Our target was a bacterial sulfurtransferase, and our binder was an antibody Fv, a heavy and a light variable domain. The site was a mostly helical patch of the target, with some loop alongside, where charged and polar side chains surrounded a few hydrophobic ones. Every structure and binding outcome here was predicted by computation, and none came from an experiment.

The target sequence was: MHTHPAVDKEGYLRELADWNEEVAEYLAQQENIKLNASHWEVINLLRNFYRRHQASPATRALINLVKRELGTKKGRSVYLMKLFRGSPAKTANKIAGLPKPDNCI

The starting antibody was: VH: QVQLQESGPGLVKPSETLSLTCTVSGFSISKHNWHWVRQAPGKGLEWLGVIFSNGKTNYNTPFTSRLTISVDTSKNQFSLKLSSVTAADTAVYYCARLGFLDDTHWGQGTLVTVSS VL: EIVLTQSPDFQSVTPKEKVTITCRASQSVLFMFHWYQQKPDQSPKLLIKHATEPESGIPSRFSGSGSGTDFTLTINSLEAEDAATYYCQQDWSLPFTFGQGTKLEIK

Co-folded model of the target and the binder:
Amino acid sequence: MHTHPAVDKEGYLRELADWNEEVAEYLAQQENIKLNASHWEVINLLRNFYRRHQASPATRALINLVKRELGTKKGRSVYLMKLFRGSPAKTANKIAGLPKPDNCI
Amino acid sequence: QVQLQESGPGLVKPSETLSLTCTVSGFSISKHNWHWVRQAPGKGLEWLGVIFSNGKTNYNTPFTSRLTISVDTSKNQFSLKLSSVTAADTAVYYCARLGFLDDTHWGQGTLVTVSS
Amino acid sequence: EIVLTQSPDFQSVTPKEKVTITCRASQSVLFMFHWYQQKPDQSPKLLIKHATEPESGIPSRFSGSGSGTDFTLTINSLEAEDAATYYCQQDWSLPFTFGQGTKLEIK
Repeated sequence: MHTHPAVDKEGYLRELADWNEEVAEYLAQQENIKLNASHWEVINLLRNFYRRHQASPATRALINLVKRELGTKKGRSVYLMKLFRGSPAKTANKIAGLPKPDNCI
Repeated sequence: QVQLQESGPGLVKPSETLSLTCTVSGFSISKHNWHWVRQAPGKGLEWLGVIFSNGKTNYNTPFTSRLTISVDTSKNQFSLKLSSVTAADTAVYYCARLGFLDDTHWGQGTLVTVSS
Repeated sequence: EIVLTQSPDFQSVTPKEKVTITCRASQSVLFMFHWYQQKPDQSPKLLIKHATEPESGIPSRFSGSGSGTDFTLTINSLEAEDAATYYCQQDWSLPFTFGQGTKLEIK
């Protein structure tokens, strides 16, 4: 695919249905992130969460989600910052093709 | 403290529409996702569907043509309508909050009998 | 759809004994898995959330273990009030599904 996905001015995907693994890699590249297995397990948790809740988890919810599902060592702010930089909830949801997280979650 | 209470007719005639309301107290209904679950007499629990805080719905496959779940934010209520009922729809109906970070809450349940 | 299969369907148990109920998922649900207790004419009561985490107010004799596809509910030293039907439930994917139930009775 040579066509880049439509994103808003902050880099969030405009049409959530356009997302696939190639789009995820493109979005990650825009954040200077090369996706590996550790990124993908978090991305897949986020997309599962969105299907079940129709909401993008913010930082505290993301940490708790990862802690419960992937373990306490990965459910830490420092671990997620290593994967997704200093704004892990924003960056992870963006790469997962999900809406910008609402601080109410 | 979140509390859920089902209300509606306990008897519905075959081919008519079963209609139930769940009244939520202790929290705003527009902030969460709301579920319906039923249990036929002597049988197990069956998930019917959900309405999400963004207004979207998801219905269990057998019910996609007959089930409607909706929200009335002004009354802090959500409802279930199940059309074209038969005796097989006789069950106790529960409304529920099945959240991630929040506590799980179930209503008391209401028996709906489908009979002539 | 994820099918949950409980074992056994029915168990008659002497008080003070240990009870084990198992639930197998047709595909991995990670820790998106819960146990409920239901007594006659009552709504389901959440016992264990996220496979291993007791709900507030649940007696310490109830515990859950497992992840992925194989889950266990254990009642250490059964009490008479524990006579009920127990259900497993997954919320990893829609539709949410329940096991068929395990009825415990006191001998």

Numbering ran sequentially along each chain rather than by an antibody scheme. I'll call antibody residues heavy or light, so a residue with neither label is the target's.

At the start, heavy Asn33 in CDR-H1 hydrogen-bonded to the backbone of the target's His53. In CDR-H2, heavy Phe52 lay across Arg52, His53 and Gln54, and heavy Asn54 hydrogen-bonded to Gln54. In CDR-H3, heavy Phe100 rested against Phe49 and Leu65, and heavy Leu101 against Ala61 and Asn64. The light chain gathered CDR-L1 around Glu69, CDR-L2 around Arg68, and CDR-L3 around Leu45, Asn48 and Arg52.

A script chose the substitutions. Each mutant was built on, and compared with, the best design so far, which I'll call the template.

Let's begin with light D91R, in CDR-L3. Judged against the template, it conferred greatly diminished predicted binding. Light Asp91 had made a backbone hydrogen bond to the target's Arg52, whereas the mutant could not be placed on the target with any confidence. Putting a positive charge in place of a negative one beside an arginine plausibly caused repulsion, though simply losing the aspartate may have been enough. The template stayed as it was.

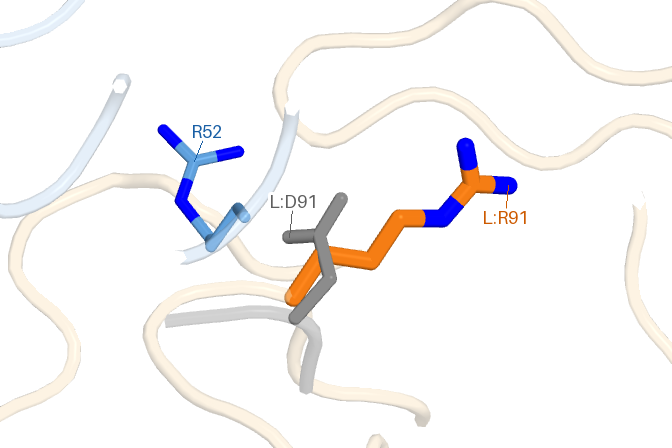
Light D91R is laid onto the earlier design's pose near target Arg52, with the old side chain in gray, the new one in orange and the target in blue. These views use one predicted model apiece and draw its polar contacts as dashes; the text counts only contacts that most of the models share.

With light M32Y, in CDR-L1, the antibody was predicted to hold the target about as firmly as before. The methionine had lain against Arg52 and Glu69. Tyrosine kept those contacts, hydrogen-bonded to both residues and reached Leu65. Meanwhile, light Phe31 lost its backbone hydrogen bond to Glu69, and light Trp92 lost its contact with Leu45 and its backbone hydrogen bond to Asn48. The gains and losses apparently cancelled, and the methionine stayed.

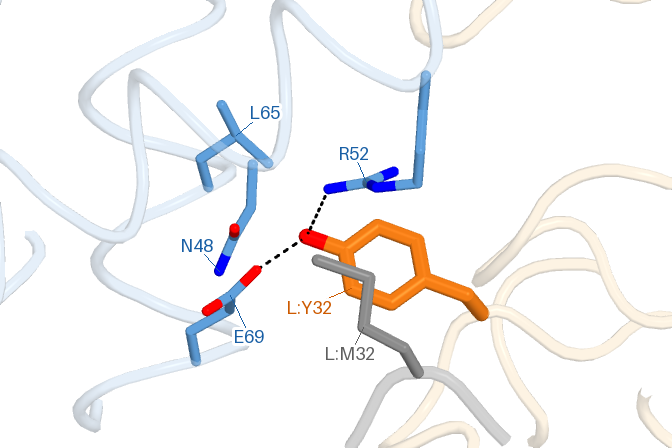
Light M32Y is shown with target Asn48, Arg52, Leu65 and Glu69.

The light L30W mutant, also in CDR-L1, was one to drop, as it was predicted to bind worse. The leucine had leaned on Glu69, and with tryptophan there was no reliable bound arrangement to inspect. The large indole may have been hard to accommodate, but we had no contacts to confirm that.

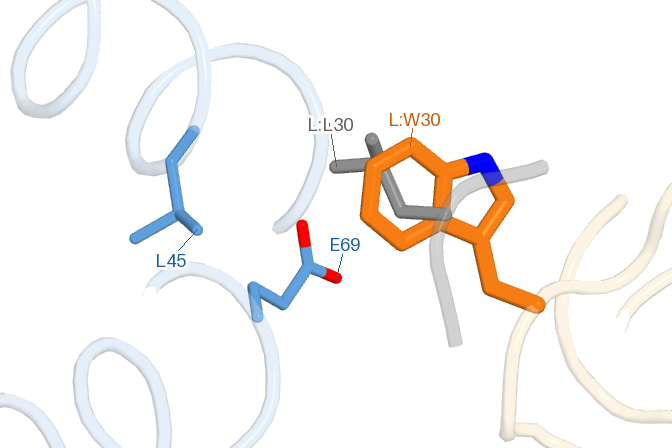
Light L30W is shown with target Leu45 and Glu69.

Against the same template, heavy F100L in CDR-H3 conferred much weaker computed binding. The phenylalanine ring had covered Phe49 and Leu65, a hydrophobic part of the site, and the mutant gave no trustworthy model of the complex. Leucine is hydrophobic too, so I would infer that the ring's reach and flat face mattered beyond its greasiness. The phenylalanine was retained.

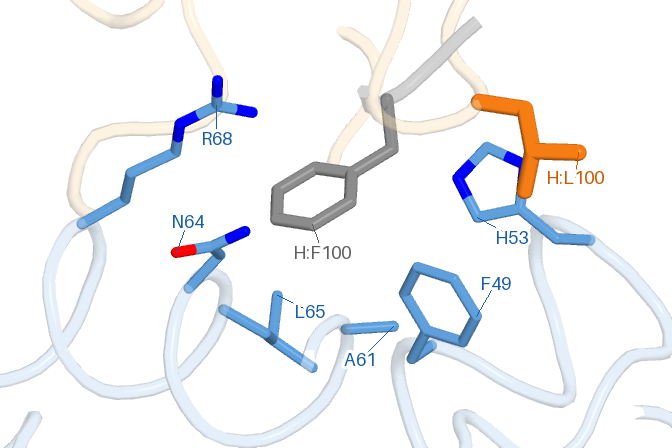
Heavy F100L is shown among target Phe49, His53, Ala61, Asn64, Leu65 and Arg68.

With light D91I, the antibody was expected to hold the target far less firmly. Where the aspartate had made its backbone hydrogen bond to Arg52, isoleucine left the whole binding geometry uncertain. Isoleucine carries no charge, so repulsion could not explain both this and the arginine result. Loss of the acid, or a poor fit of the replacement, could. This mutant was set aside.

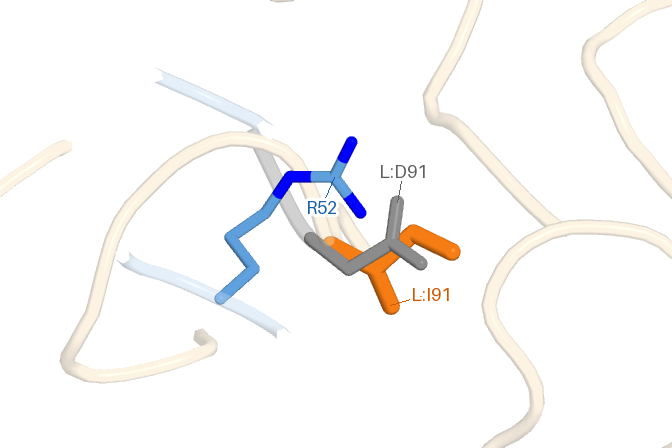
Light D91I is laid onto the earlier design's pose beside target Arg52.

The light F31S mutant, in CDR-L1, was a keeper, predicted to bind the target better. The phenylalanine had rested against Glu69 and made a backbone hydrogen bond to it. Serine preserved that bond and exchanged the ring contact for a side-chain hydrogen bond, and a small hydroxyl probably suited the carboxylate better than a nonpolar ring had.

The interface shifted elsewhere too, so the benefit may not have been purely local. Heavy Phe100 left Leu65 and picked up His53 and Ala55, while heavy Leu101 reached Ile105. Light His50 lost a hydrogen bond to Arg68, and light Trp92 came away from Leu45. This mutant became the template.

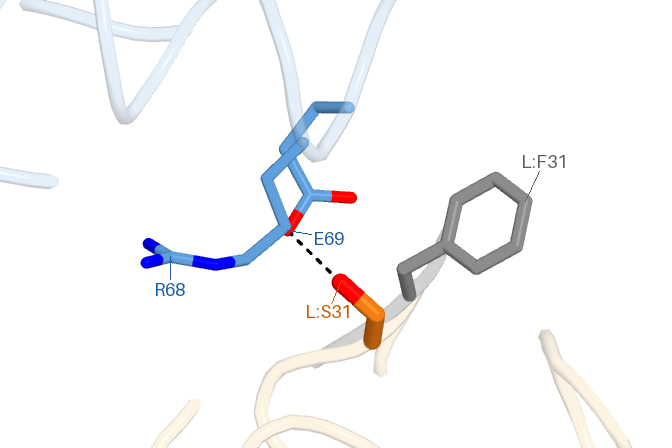
Light F31S is shown with target Arg68 and Glu69.

Judged against that new template, heavy G99I in CDR-H3 conferred improved predicted binding. The glycine had only grazed His53, and isoleucine did no more, so direct contact did not explain the result. Farther off, heavy Leu101 settled against Phe49, and light His50 regained its hydrogen bond to Arg68. Glycine is very flexible and a beta-branched residue restricts the backbone, so one reading is that isoleucine steadied the loop. It was carried forward along with light Ser31.

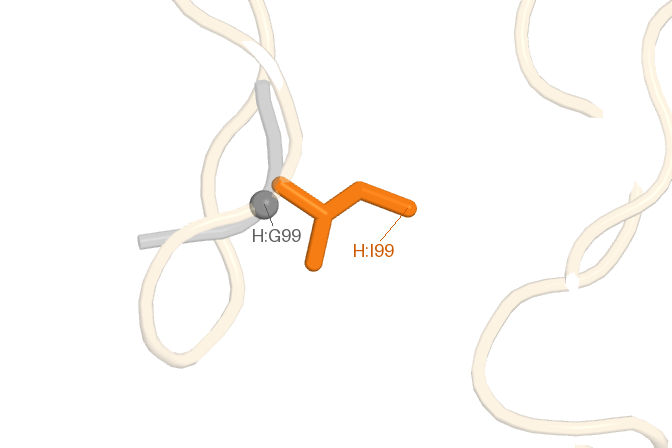
Heavy G99I is shown with no target residue close enough to be drawn.

With heavy L101W, in the same loop, the modelled antibody held the target about as firmly as the template did. The leucine had touched Phe49, and tryptophan extended that to Pro57 and Ala61. However, heavy Phe100 lost a contact it had by then made with Ile105, and Arg68 lost both its hydrogen bond with light His50 and its salt bridge with light Glu53. The extra hydrophobic coverage seemed to be paid for elsewhere, and the leucine stayed.

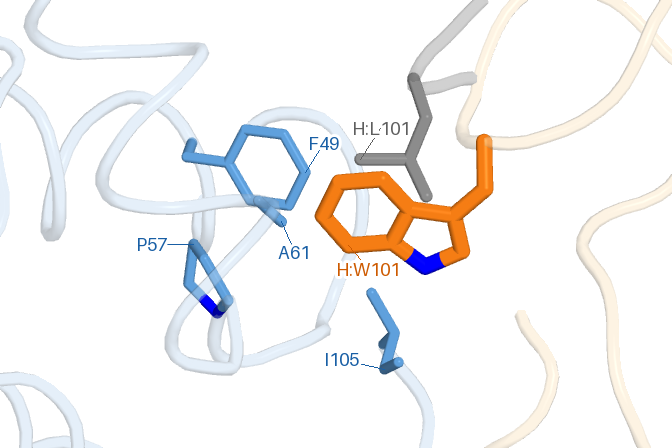
Heavy L101W is shown with target Phe49, Pro57, Ala61 and Ile105.

The heavy N33L mutant, in CDR-H1, was dropped, with far worse predicted binding. The asparagine had hydrogen-bonded to the backbone of His53. Leucine, similar in size but lacking the amide, merely brushed Arg52 and His53. CDR-H3 loosened as well, with heavy Phe100 losing Ala55 and Ile105, and heavy Leu101 losing Phe49. This suggested that the bond to the target's backbone helped position the neighbouring loop.

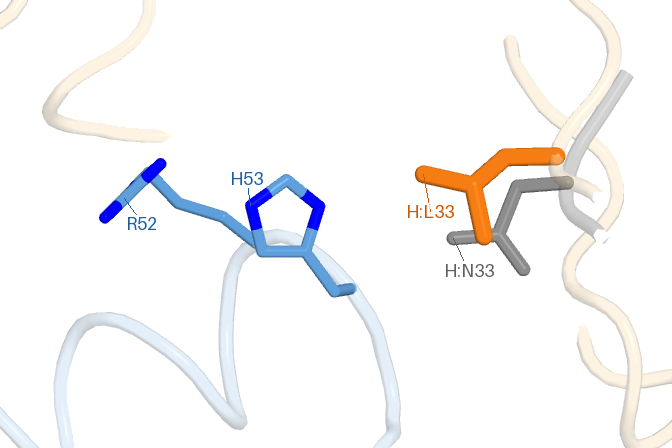
Heavy N33L is shown with target Arg52 and His53.

Compared with the template, light D91W conferred sharply diminished binding in the prediction. The aspartate had still been making its backbone hydrogen bond to Arg52, and the tryptophan mutant yielded no dependable placement. A large aromatic thus appeared no more able to stand in for the acid than a basic or aliphatic side chain had been, and it was discarded.

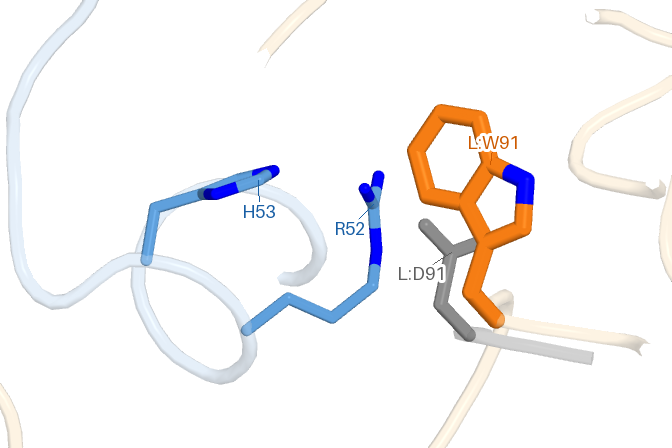
Light D91W is shown with target Arg52 and His53.

With light D91G, the antibody was computed to hold the target far less firmly. Here we did have contacts to read. Glycine kept the backbone hydrogen bond to Arg52, light Trp92 gained one to the same residue, and heavy Phe100 lost Ala55. Those modest changes hardly accounted for so large a fall. Since glycine could not have crowded anything, the simplest inference across these substitutions was that the aspartate side chain itself mattered, probably for its negative charge near Arg52. It remained in the template.

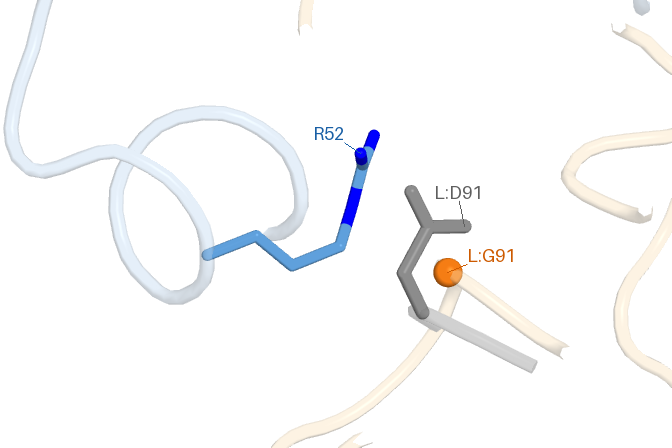
Light D91G is shown with target Arg52.

The light W92F mutant, next door in CDR-L3, was one to keep, with better predicted binding. Like the tryptophan, phenylalanine lay against Asn48 and made a backbone hydrogen bond to it. The new contact came from light Met32, which now also reached Asn48. Perhaps the smaller ring did the same job while letting CDR-L1 sit closer to the helix. It joined light Ser31 and heavy Ile99 in the template.

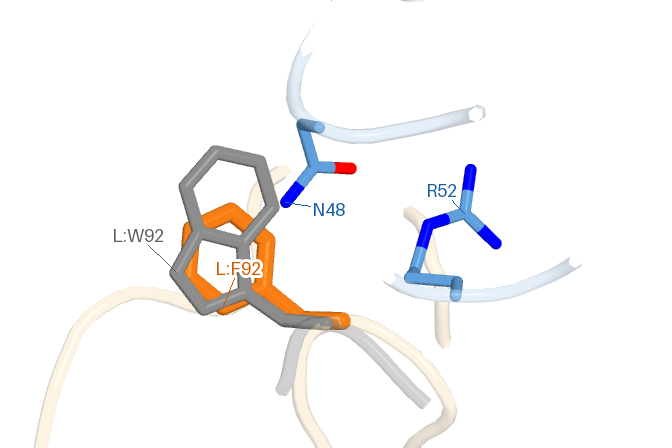
Light W92F is shown with target Asn48 and Arg52.

Judged against this template, heavy F100S conferred diminished predicted binding. The ring had been nestled among Phe49, His53, Ala55 and Ile105, whereas serine made only glancing contact with His53 and Ile105. Lost packing was the likely cause, consistent with the earlier sign that this position favoured an aromatic ring. The leucine and serine mutants came from different templates, so their setbacks did not rank one against the other. The phenylalanine stayed.

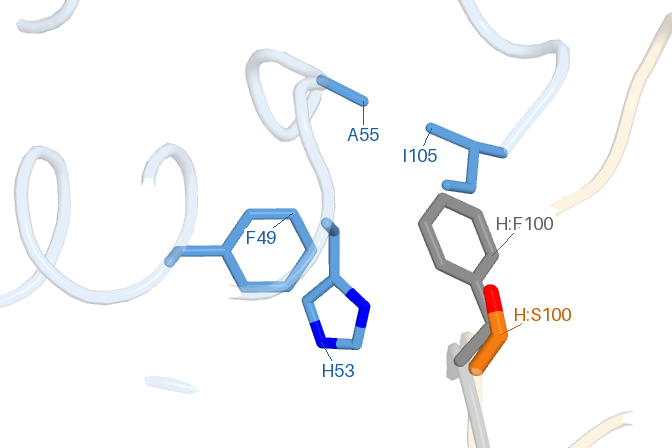
Heavy F100S is shown with target Phe49, His53, Ala55 and Ile105.

With light M32Y, now made on the updated template, the antibody was predicted to hold the target far less firmly. The methionine had touched Asn48, Arg52 and Glu69. Tyrosine traded Asn48 for Leu65 and this time formed no hydrogen bonds. Light Phe92 also lost its packing against Asn48, heavy Phe52 came off Arg52, and light Asp91 lost the salt bridge it made to Arg52 in this template.

So a substitution that had been neutral in one background was costly in another, possibly because the rearranged interface had less room for a rigid ring. The methionine was kept.

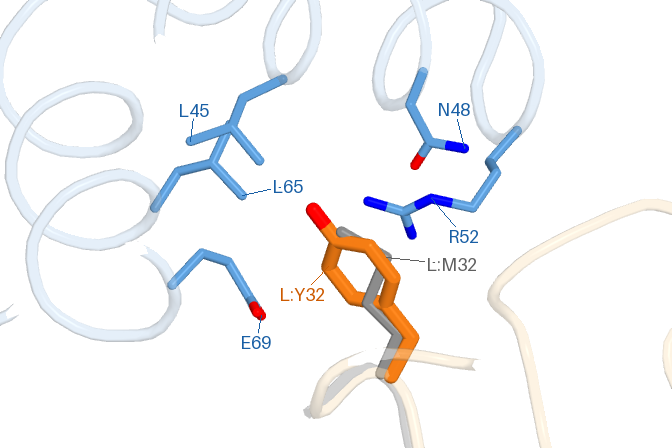
Light M32Y is shown with target Leu45, Asn48, Arg52, Leu65 and Glu69.

The heavy N54I mutant, in CDR-H2, brought no real gain or loss in predicted binding. The asparagine had both touched Gln54 and hydrogen-bonded to it. Isoleucine kept the contact without the bond, and heavy Leu101 picked up Ala61. Either that hydrogen bond was worth little, as is common where water can compete, or the added packing made up for it. The template was unchanged.

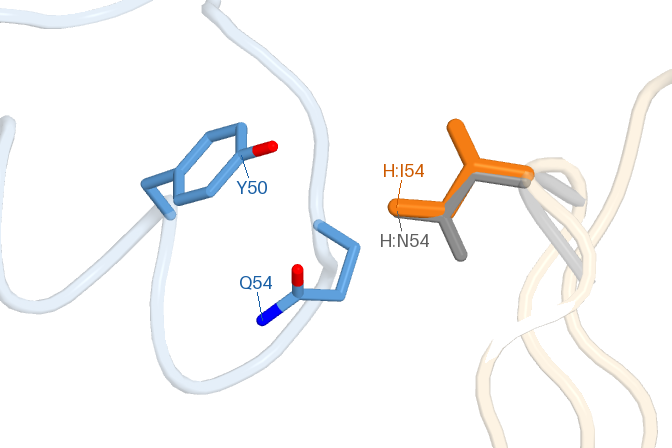
Heavy N54I is shown with target Tyr50 and Gln54.

The best design of the series therefore carried light F31S, heavy G99I and light W92F, and it was predicted to bind far better than the starting antibody, with a confidently modelled interface.

Its sequence was: VH: QVQLQESGPGLVKPSETLSLTCTVSGFSISKHNWHWVRQAPGKGLEWLGVIFSNGKTNYNTPFTSRLTISVDTSKNQFSLKLSSVTAADTAVYYCARLIFLDDTHWGQGTLVTVSS VL: EIVLTQSPDFQSVTPKEKVTITCRASQSVLSMFHWYQQKPDQSPKLLIKHATEPESGIPSRFSGSGSGTDFTLTINSLEAEDAATYYCQQDFSLPFTFGQGTKLEIK

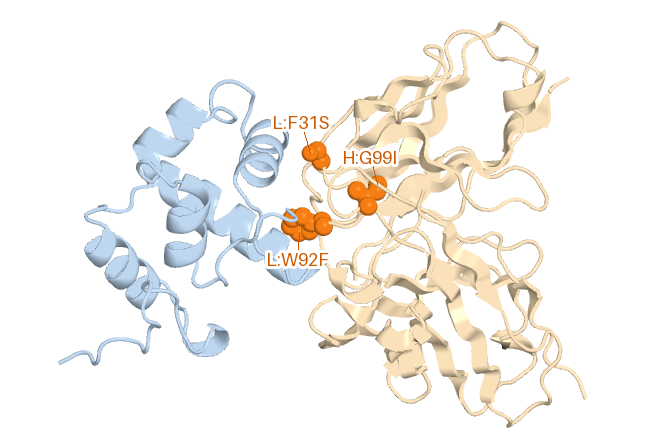
The whole final complex is shown with the target in pale blue, the antibody in pale orange and the side chains that differ from the start as orange spheres.

So what did this target want from a binder? Around Arg52 and His53, the predictions favoured specific polar partners: an aspartate at light 91 to pair with the arginine, and an asparagine at heavy 33 to bond to the histidine's backbone. They favoured a phenylalanine at heavy 100 to fill the space among Phe49, His53, Ala55 and Ile105. On the light chain, they preferred a small hydrogen-bonding serine at 31 facing Glu69, a flexible methionine at 32, and phenylalanine over tryptophan at 92 against Asn48. At heavy 99 they preferred isoleucine to glycine, perhaps for the shape of the loop.

Heavy 54 and heavy 101 each tolerated the replacement tried. Heavy Phe52 lay across Arg52, His53 and Gln54, while light His50, light Glu53 and heavy Asp102 met Arg68 through hydrogen bonding and salt bridges, though none of these positions was varied.

The predictions argued against giving up the acid at light 91, the amide at heavy 33 or the ring at heavy 100. They also argued against bulky aromatics at light 30 through 32, where the best design faced Glu69 with smaller or more flexible side chains.